Engineer: The target is an EF-hand domain-containing protein from Chryseobacterium, possibly a single domain of it: MKRMIITSLFLITACKEEKKEIQPQAPQESVSQKTETGISENKRDESGEAKKWLEKSIENYFKADLGNLDEEMQKITTKEYYDYKTDAMNVDMDVDGSLTLKEFQNKWKNKFDVRKAGINSGFLISGQDWEEIKVSKCEQVLESIPFSKPDPVMFIFDVILSDKKLKSEYPVEIEVIKQNDSFLIANVSQE

The starting design is a 90-residue minibinder: GSLEELIMSFLHMIRPEPYAKKNPELAEEFKALIEVFMLMRKVVKKGDEESIEELKEYIKENKGSLEKLKKALTTRKYQELFNFIESLIQ

Here is the predicted structure of the unmutated complex.
Amino acid sequence: MKRMIITSLFLITACKEEKKEIQPQAPQESVSQKTETGISENKRDESGEAKKWLEKSIENYFKADLGNLDEEMQKITTKEYYDYKTDAMNVDMDVDGSLTLKEFQNKWKNKFDVRKAGINSGFLISGQDWEEIKVSKCEQVLESIPFSKPDPVMFIFDVILSDKKLKSEYPVEIEVIKQNDSFLIANVSQE
Amino acid sequence: GSLEELIMSFLHMIRPEPYAKKNPELAEEFKALIEVFMLMRKVVKKGDEESIEELKEYIKENKGSLEKLKKALTTRKYQELFNFIESLIQ
């Protein structure tokens, strides 16, 4: 079933309009073996979906033209992470809205681990060069879900991005949430 | 503007200074590219016709150096950058 199509060309740039295409999220597979705890089984099913979504989203991101990468990042990240990462990329650039390093750290220290923001680096990888990126590892970090966890369902993955042409690897830790029946990246720990 | 957004994408993805240090035989050519990046930041900051024309004129005046870098820096990121730079003077 995957036929989704929507040519990015026809309507320009899949900007904010693409968010409305998420509605048709059926069909959903019902599992007849679900007997023990629906909560645990639902979390496992959603984790597998989040993993597949994340792998595809990363590979699609790196296939896009460089001039479209900002739009692609905005599509697959939460607004808060997008703003945080944009600030990190702009540190000390002396453009409107840019922050010094100190200002960046003060603004975000209570919401993200600013040591892992990837200052002045692009989204997902800290390297200055890449040619062709594949996801060579994407494994969920086991987590307990304490009663005080945030409302959104969160999944954490240990990811390795590999560039076979440049023979480089980029380990990152990525947090994915489910929001309004779709997945978004909520944090990337880059170093 | 969409020009400023495209410029910001390149400013976010590419830092030419480390490459200049690794390629001292291209030091003069990299000086031109680094100045192009400074002028691109000026376009983002001001967004006026004067800053855009200054960028275009500098590219025209330094076309030889930029072409030499395009031939030397063959990764996808640099090829897309040089295609963009060339499109500004077409």
């Amino acid at each position: 079933m995957k036929r989704m199509i929507i040519t990015s060309l026809f309507l320009i740039t899949a900007c904010k309009e693409e968010k409305k295409e998420i509605q048709p999220q059926a069909p959903q597979e019902s599992v007849s073996q679900k007997t023990e705890t629906g909560i645990s089984e639902n979390k496992r099913d959603e984790s597998g979906e989040a993993k597949k979504w994340l792998e595809k989203s990363i590979e699609n991101y790196f296939k896009a033209d460089l001039g479209n990468l900002d739009e692609e990042m905005q599509k697959i990240t939460t607004k808060e992470y997008y703003d945080y990462k944009t600030d990190a990329m702009n540190v000390d650039m002396d453009v409107d809205g840019s922050l010094t390093l100190k200002e960046f750290q003060n603004k975000w220290k209570n919401k993200f681990d600013v040591r892992k923001a990837g200052i002045n680096s692009g989204f997902l990888i800290s390297g200055q060069d890449w040619e062709e990126i594949k996801v060579s590892k994407c494994e969920q970090v086991l987590e307990s879900i304490p009663f005080s966890k945030p409302d959104p369902v969160m999944f954490i993955f240990d990811v390795i991005l590999s560039d076979k042409k440049l023979k480089s690897e980029y380990p990152v830790e990525i947090e994915v949430i489910k929001q309004n029946d779709s997945f978004l990246i909520a944090n990337v720990s880059q170093e | 503007g969409s020009l400023e957004e495209l410029i910001m994408s390149f400013l976010h993805m590419i830092r030419p200074e480390p490459y200049a240090k690794k390629n001292p035989e291209l030091a003069e050519e990299f000086k031109a590219l680094i100045e192009v990046f400074m002028l691109m930041r000026k376009v983002v900051k001001k967004g006026d016709e004067e800053s855009i024309e200054e960028l275009k004129e500098y590219i025209k005046e330094n076309k030889g150096s930029l072409e030499k870098l395009k031939k030397a820096l063959t990764t996808r990121k640099y090829q897309e950058l040089f295609n963009f730079i060339e499109s500004l003077i077409q």

What is the site like?

Analyst: It mixes exposed hydrophobic side chains with acidic ones. One target stretch runs from Tyr61 to Glu71 and includes Asp65, Leu66 and Asp70. Another surrounds Met89 and Met93, and a loop supplies Gln128 to Glu131. The binder meets them mainly through helices 1, 3 and 5. All structures and binding outcomes here are computed, with no experiment behind them.

Engineer: Call the best design so far the reference. Following Arg76→Gln, how does the binder compare with it?

Analyst: It is predicted to bind worse. Binder Arg76, in helix 5, hydrogen-bonds to the backbone of target Phe62, Lys63 and Ala64 and rests against Trp130. The variant has no reliable pose, but glutamine probably lacks the reach and the donors to replace those bonds.

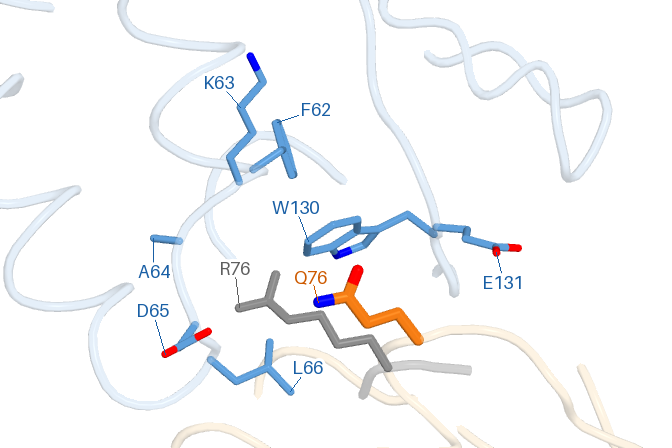
Arg76→Gln, with the old side chain gray, the new one orange and target residues, including Phe62 and Trp130, blue. Throughout, dashed lines are the polar contacts of just the one model drawn; the text counts only contacts that most of the models share.

Engineer: Is binding enhanced by Glu80→Ile?

Analyst: No, predicted binding is diminished. Binder Glu80, in helix 5, lies near the like-charged target Asp65, but also touches Leu66 and hydrogen-bonds to its backbone. The new pose is uncertain; a branched, nonpolar side chain may suit this partly polar spot poorly.

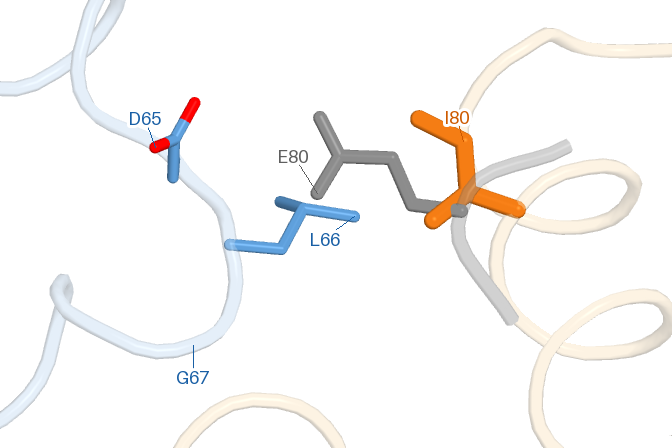
Glu80→Ile with target Asp65, Leu66 and Gly67.

Engineer: Claim: Arg41→Trp + Thr74→His and the reference bind about equally. True or false?

Analyst: False; the variant is predicted to bind worse. Binder Arg41, in helix 3, leans on target Met93, while the binder's loop residue Thr74 has no lasting contact. Without a trustworthy pose, neither edit can be singled out.

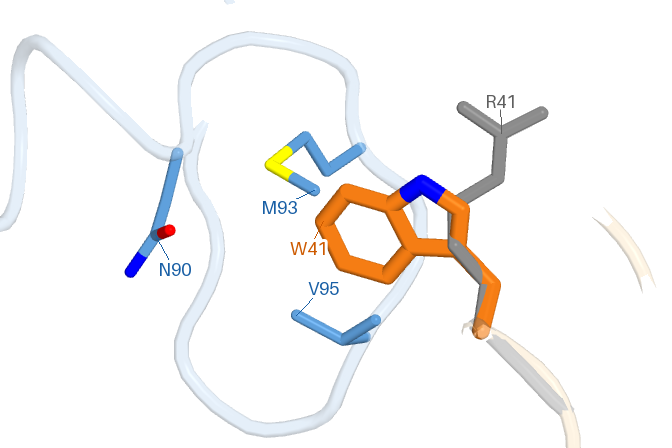
Arg41→Trp, laid onto the earlier design's pose, with target Asn90, Met93 and Val95.

Engineer: Suppose His12→Lys + Thr75→Asn were introduced. What would happen?

Analyst: Binding would be expected to weaken. Binder His12, in helix 1, sits against target Met89 and hydrogen-bonds to Asn90, whereas binder Thr75, in a loop, only grazes target Asp129 and Glu131. Flexible lysine may replace the ring poorly, though the edits are paired and their new contacts unresolved.

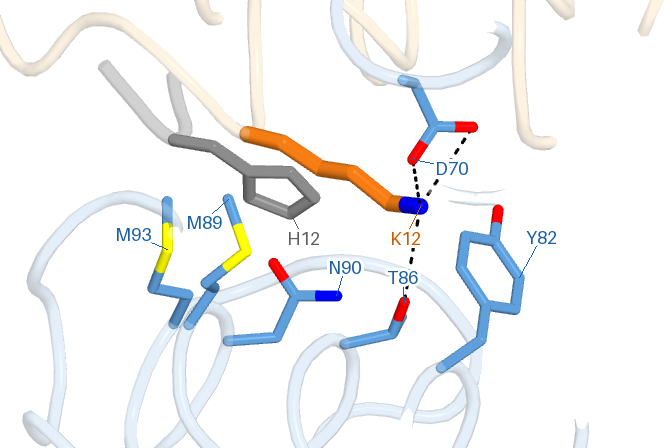
His12→Lys with target Asp70, Met89 and Asn90.

Engineer: Evaluate the effect of Met13→Glu + Glu80→Ser on affinity.

Analyst: Predicted affinity increases, and this design becomes the reference. In helix 1, Met13 touches target Leu69 and Trp130, while its replacement touches Leu66 and Leu69. Binder Ser80 holds no steady contact, but removes a negative charge beside target Asp65. Less repulsion is a plausible reason, though either edit could be responsible.

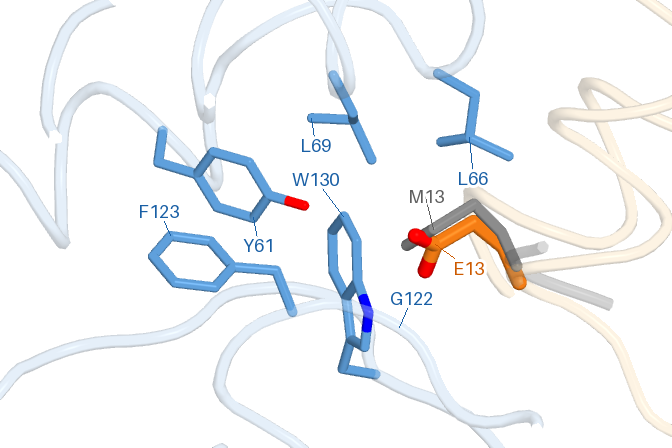
Met13→Glu with target Leu66, Leu69 and Trp130.

Engineer: Is His12→Lys + Arg76→Glu bad news for binding?

Analyst: Yes, predicted binding is far worse, with no dependable pose. The design replaces both the histidine at target Asn90 and the arginine bonded to the backbone of target Phe62 and Ala64. A glutamate side chain cannot donate those bonds and may repel target Glu131.

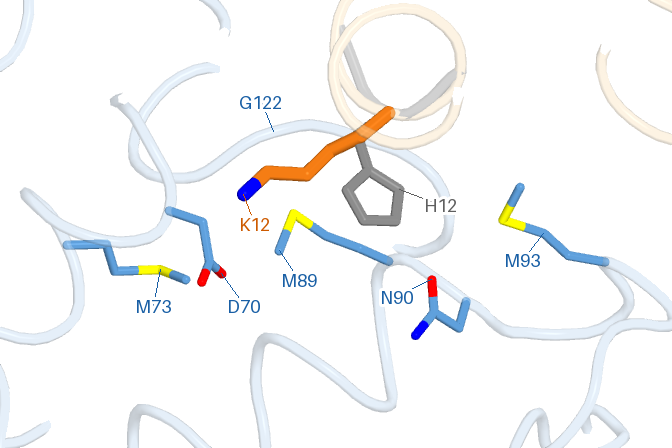
His12→Lys, laid onto the earlier design's pose, with target Asp70, Met89 and Asn90.

Engineer: Following Phe10→Gln + His12→Trp, how does the binder compare?

Analyst: It is predicted to bind far worse than the reference. Helix 1 loses the Phe10 ring lying on target Leu66, and tryptophan may be too bulky beside target Met89 and Asn90. Either could matter, as the variant cannot be placed with confidence.

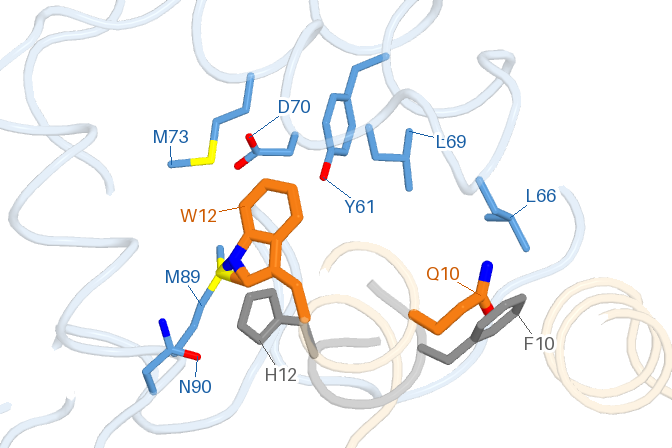
Phe10→Gln + His12→Trp with target Leu66, Met89 and Asn90.

Engineer: Is binding enhanced by Arg76→Glu + Ser80→Glu?

Analyst: No, it is greatly diminished in the prediction. Helix 5 gives up the arginine's bonds to the target backbone and gains two carboxylates, one replacing a serine with no steady contact. The pose is unresolved, but repulsion from target Asp65 and Glu131 seems plausible.

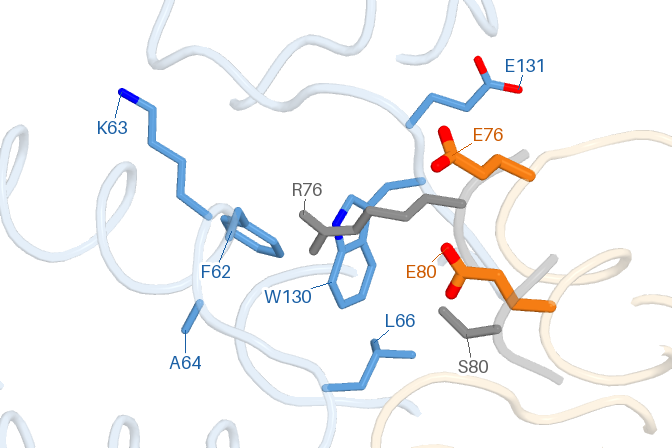
Arg76→Glu + Ser80→Glu with target Phe62, Ala64, Leu66 and Glu131.

Engineer: Claim: His12→Lys + Arg15→Met binds about as well as the reference. True or false?

Analyst: False; computed binding is worse, and the pose uncertain. Binder Arg15, in the loop after helix 1, hydrogen-bonds to the backbone of target Asn120, which methionine's side chain is unlikely to do. Every design with Lys12 has fared worse, although always alongside another edit.

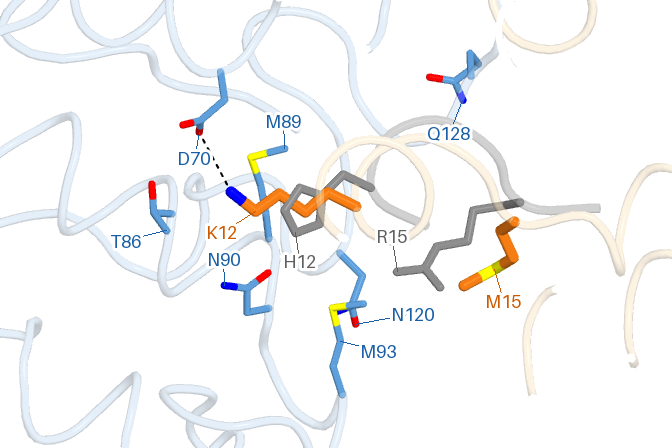
His12→Lys + Arg15→Met with target Met89, Asn90, Asn120 and Gln128.

Engineer: Suppose Phe10→Tyr were introduced. What would happen?

Analyst: Binding would be expected to improve greatly, so this becomes the reference. The ring keeps target Leu66 and also reaches Gly67. Elsewhere, binder His12 gains a hydrogen bond to target Asp70, and binder Arg76 gains one to the target's Glu131 backbone while leaving Trp130. Tyrosine apparently preserves the packing while its hydroxyl suits the polar surroundings.

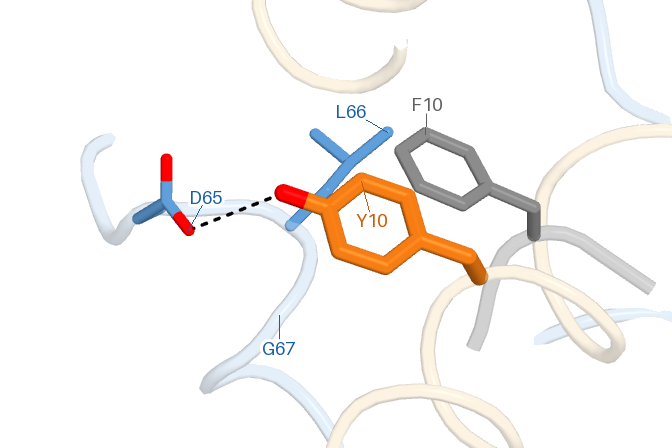
Phe10→Tyr with target Asp65, Leu66 and Gly67.

Engineer: Evaluate the effect of Leu6→Lys + Arg15→Lys.

Analyst: Predicted affinity increases sharply, and both edits join the reference. Beforehand, Leu6 in helix 1 rests on target Gly67, and binder Arg15 contacts target Gln128. Afterwards, Lys6 only brushes target Gly67 and Asn68, and Lys15 target Asn120, while binder Arg76 settles against target Glu131. These contacts hardly explain so large a gain; added positive charge may suit the acidic site.

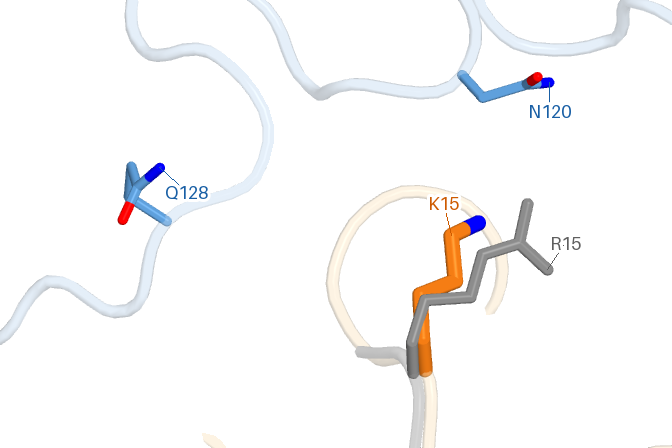
Arg15→Lys with target Asn120 and Gln128.

Engineer: Is His12→Gln + Ile14→Arg bad news for binding?

Analyst: Yes, modelled binding is far worse. Binder His12 now bridges target Asp70 and Asn90, and Ile14, in the binder's adjoining loop, lies against target Leu66. No reliable pose emerges, but glutamine may miss that bridge, and arginine may suit the leucine poorly.

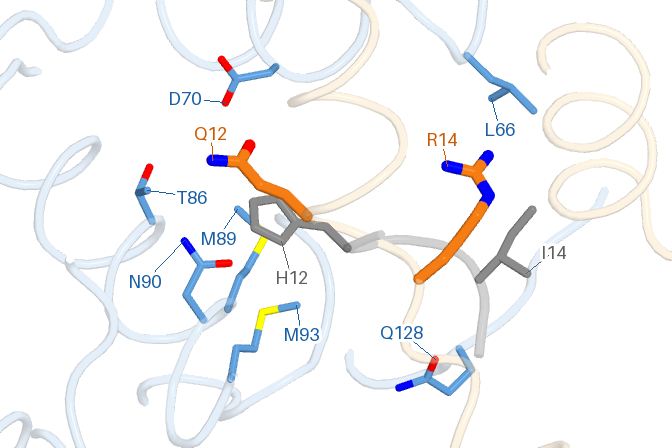
His12→Gln + Ile14→Arg with target Leu66, Asp70 and Asn90.

Engineer: Following Glu5→Ile + Tyr10→Asn, how does the binder compare?

Analyst: It is predicted to bind worse. In helix 1, Glu5 skims target Gly67, whereas Ile5 meets target Glu71. Binder Asn10 keeps target Leu66 but loses the tyrosine's contact with Gly67 and hydrogen bond to Asp65. Binder Ser9 trades hydrogen bonds with target Gly67 and Asp70 for the backbone of Leu66 and Leu69, which suggests the helix shifts.

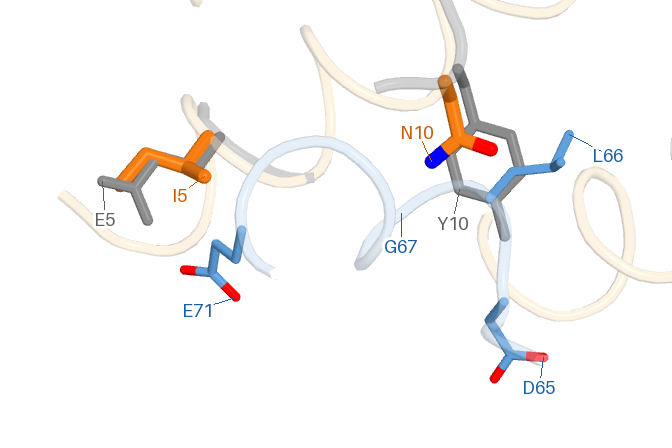
Glu5→Ile + Tyr10→Asn with target Asp65, Leu66, Gly67 and Glu71.

Engineer: Is binding enhanced by Met38→Lys?

Analyst: No, predicted binding is essentially unaltered, and the reference keeps Met38. Neither side chain at this helix 3 position steadily touches the target, which probably explains the tolerance.

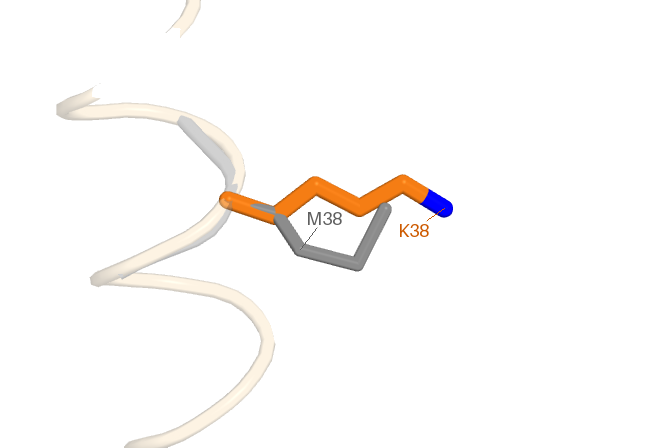
Met38→Lys, with the old binder laid onto the new pose and no target residue close enough to draw.

Engineer: Claim: Ser9→Gly and the reference bind about equally. True or false?

Analyst: False; the variant is predicted to bind far worse. Binder Ser9, in helix 1, hydrogen-bonds to the backbone of target Gly67 and Asp70 and to the Asp70 side chain. Glycine merely grazes target Leu66, and binder His12 also loses its bond to Asp70. The hydroxyl seems to organize this network, and glycine may loosen the helix too.

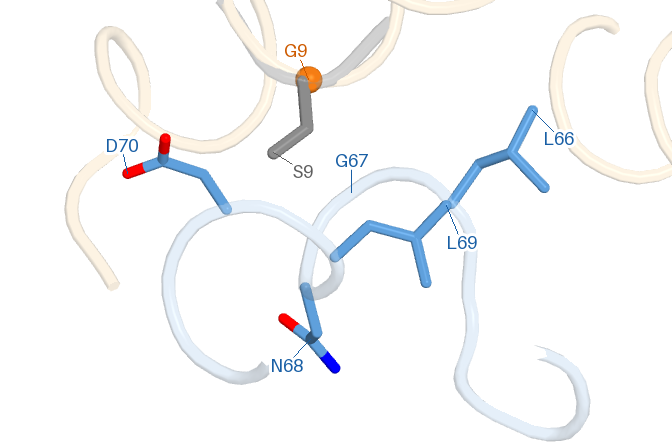
Ser9→Gly with target Leu66, Gly67 and Asp70.

Engineer: Which design is best overall?

Analyst: The one carrying Leu6→Lys + Phe10→Tyr + Met13→Glu + Arg15→Lys + Glu80→Ser. It has a confidently modelled interface and is predicted to bind far better than the start. Its sequence is: GSLEEKIMSYLHEIKPEPYAKKNPELAEEFKALIEVFMLMRKVVKKGDEESIEELKEYIKENKGSLEKLKKALTTRKYQSLFNFIESLIQ

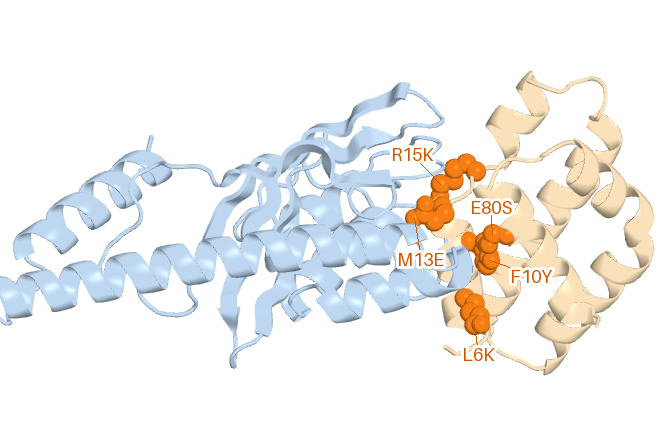
The final complex, with the target pale blue, the binder pale orange and side chains that differ from the start as orange spheres.

Engineer: What does this target want from a binder?

Analyst: The predictions favor a small hydroxyl at binder position 9 for target Gly67 and Asp70, tyrosine at 10 for target Leu66 and Asp65, and arginine at 76 for the target backbone around Phe62. Single edits support each. Paired edits suggest keeping histidine at 12, between target Asp70 and Asn90, and favor lysines at 6 and 15 and glutamate at 13 with serine at 80, which ends up hydrogen-bonded to target Asp65.

Binder Leu11 and Val44 cover target Met93 and Val95, and binder Lys45 pairs with target Asp94, though no edit tests them. The predictions argue against glycine at 9, glutamine at 76 and isoleucine at 80, and, less directly, against an acid at 76, a nonaromatic amide at 10, or replacing His12.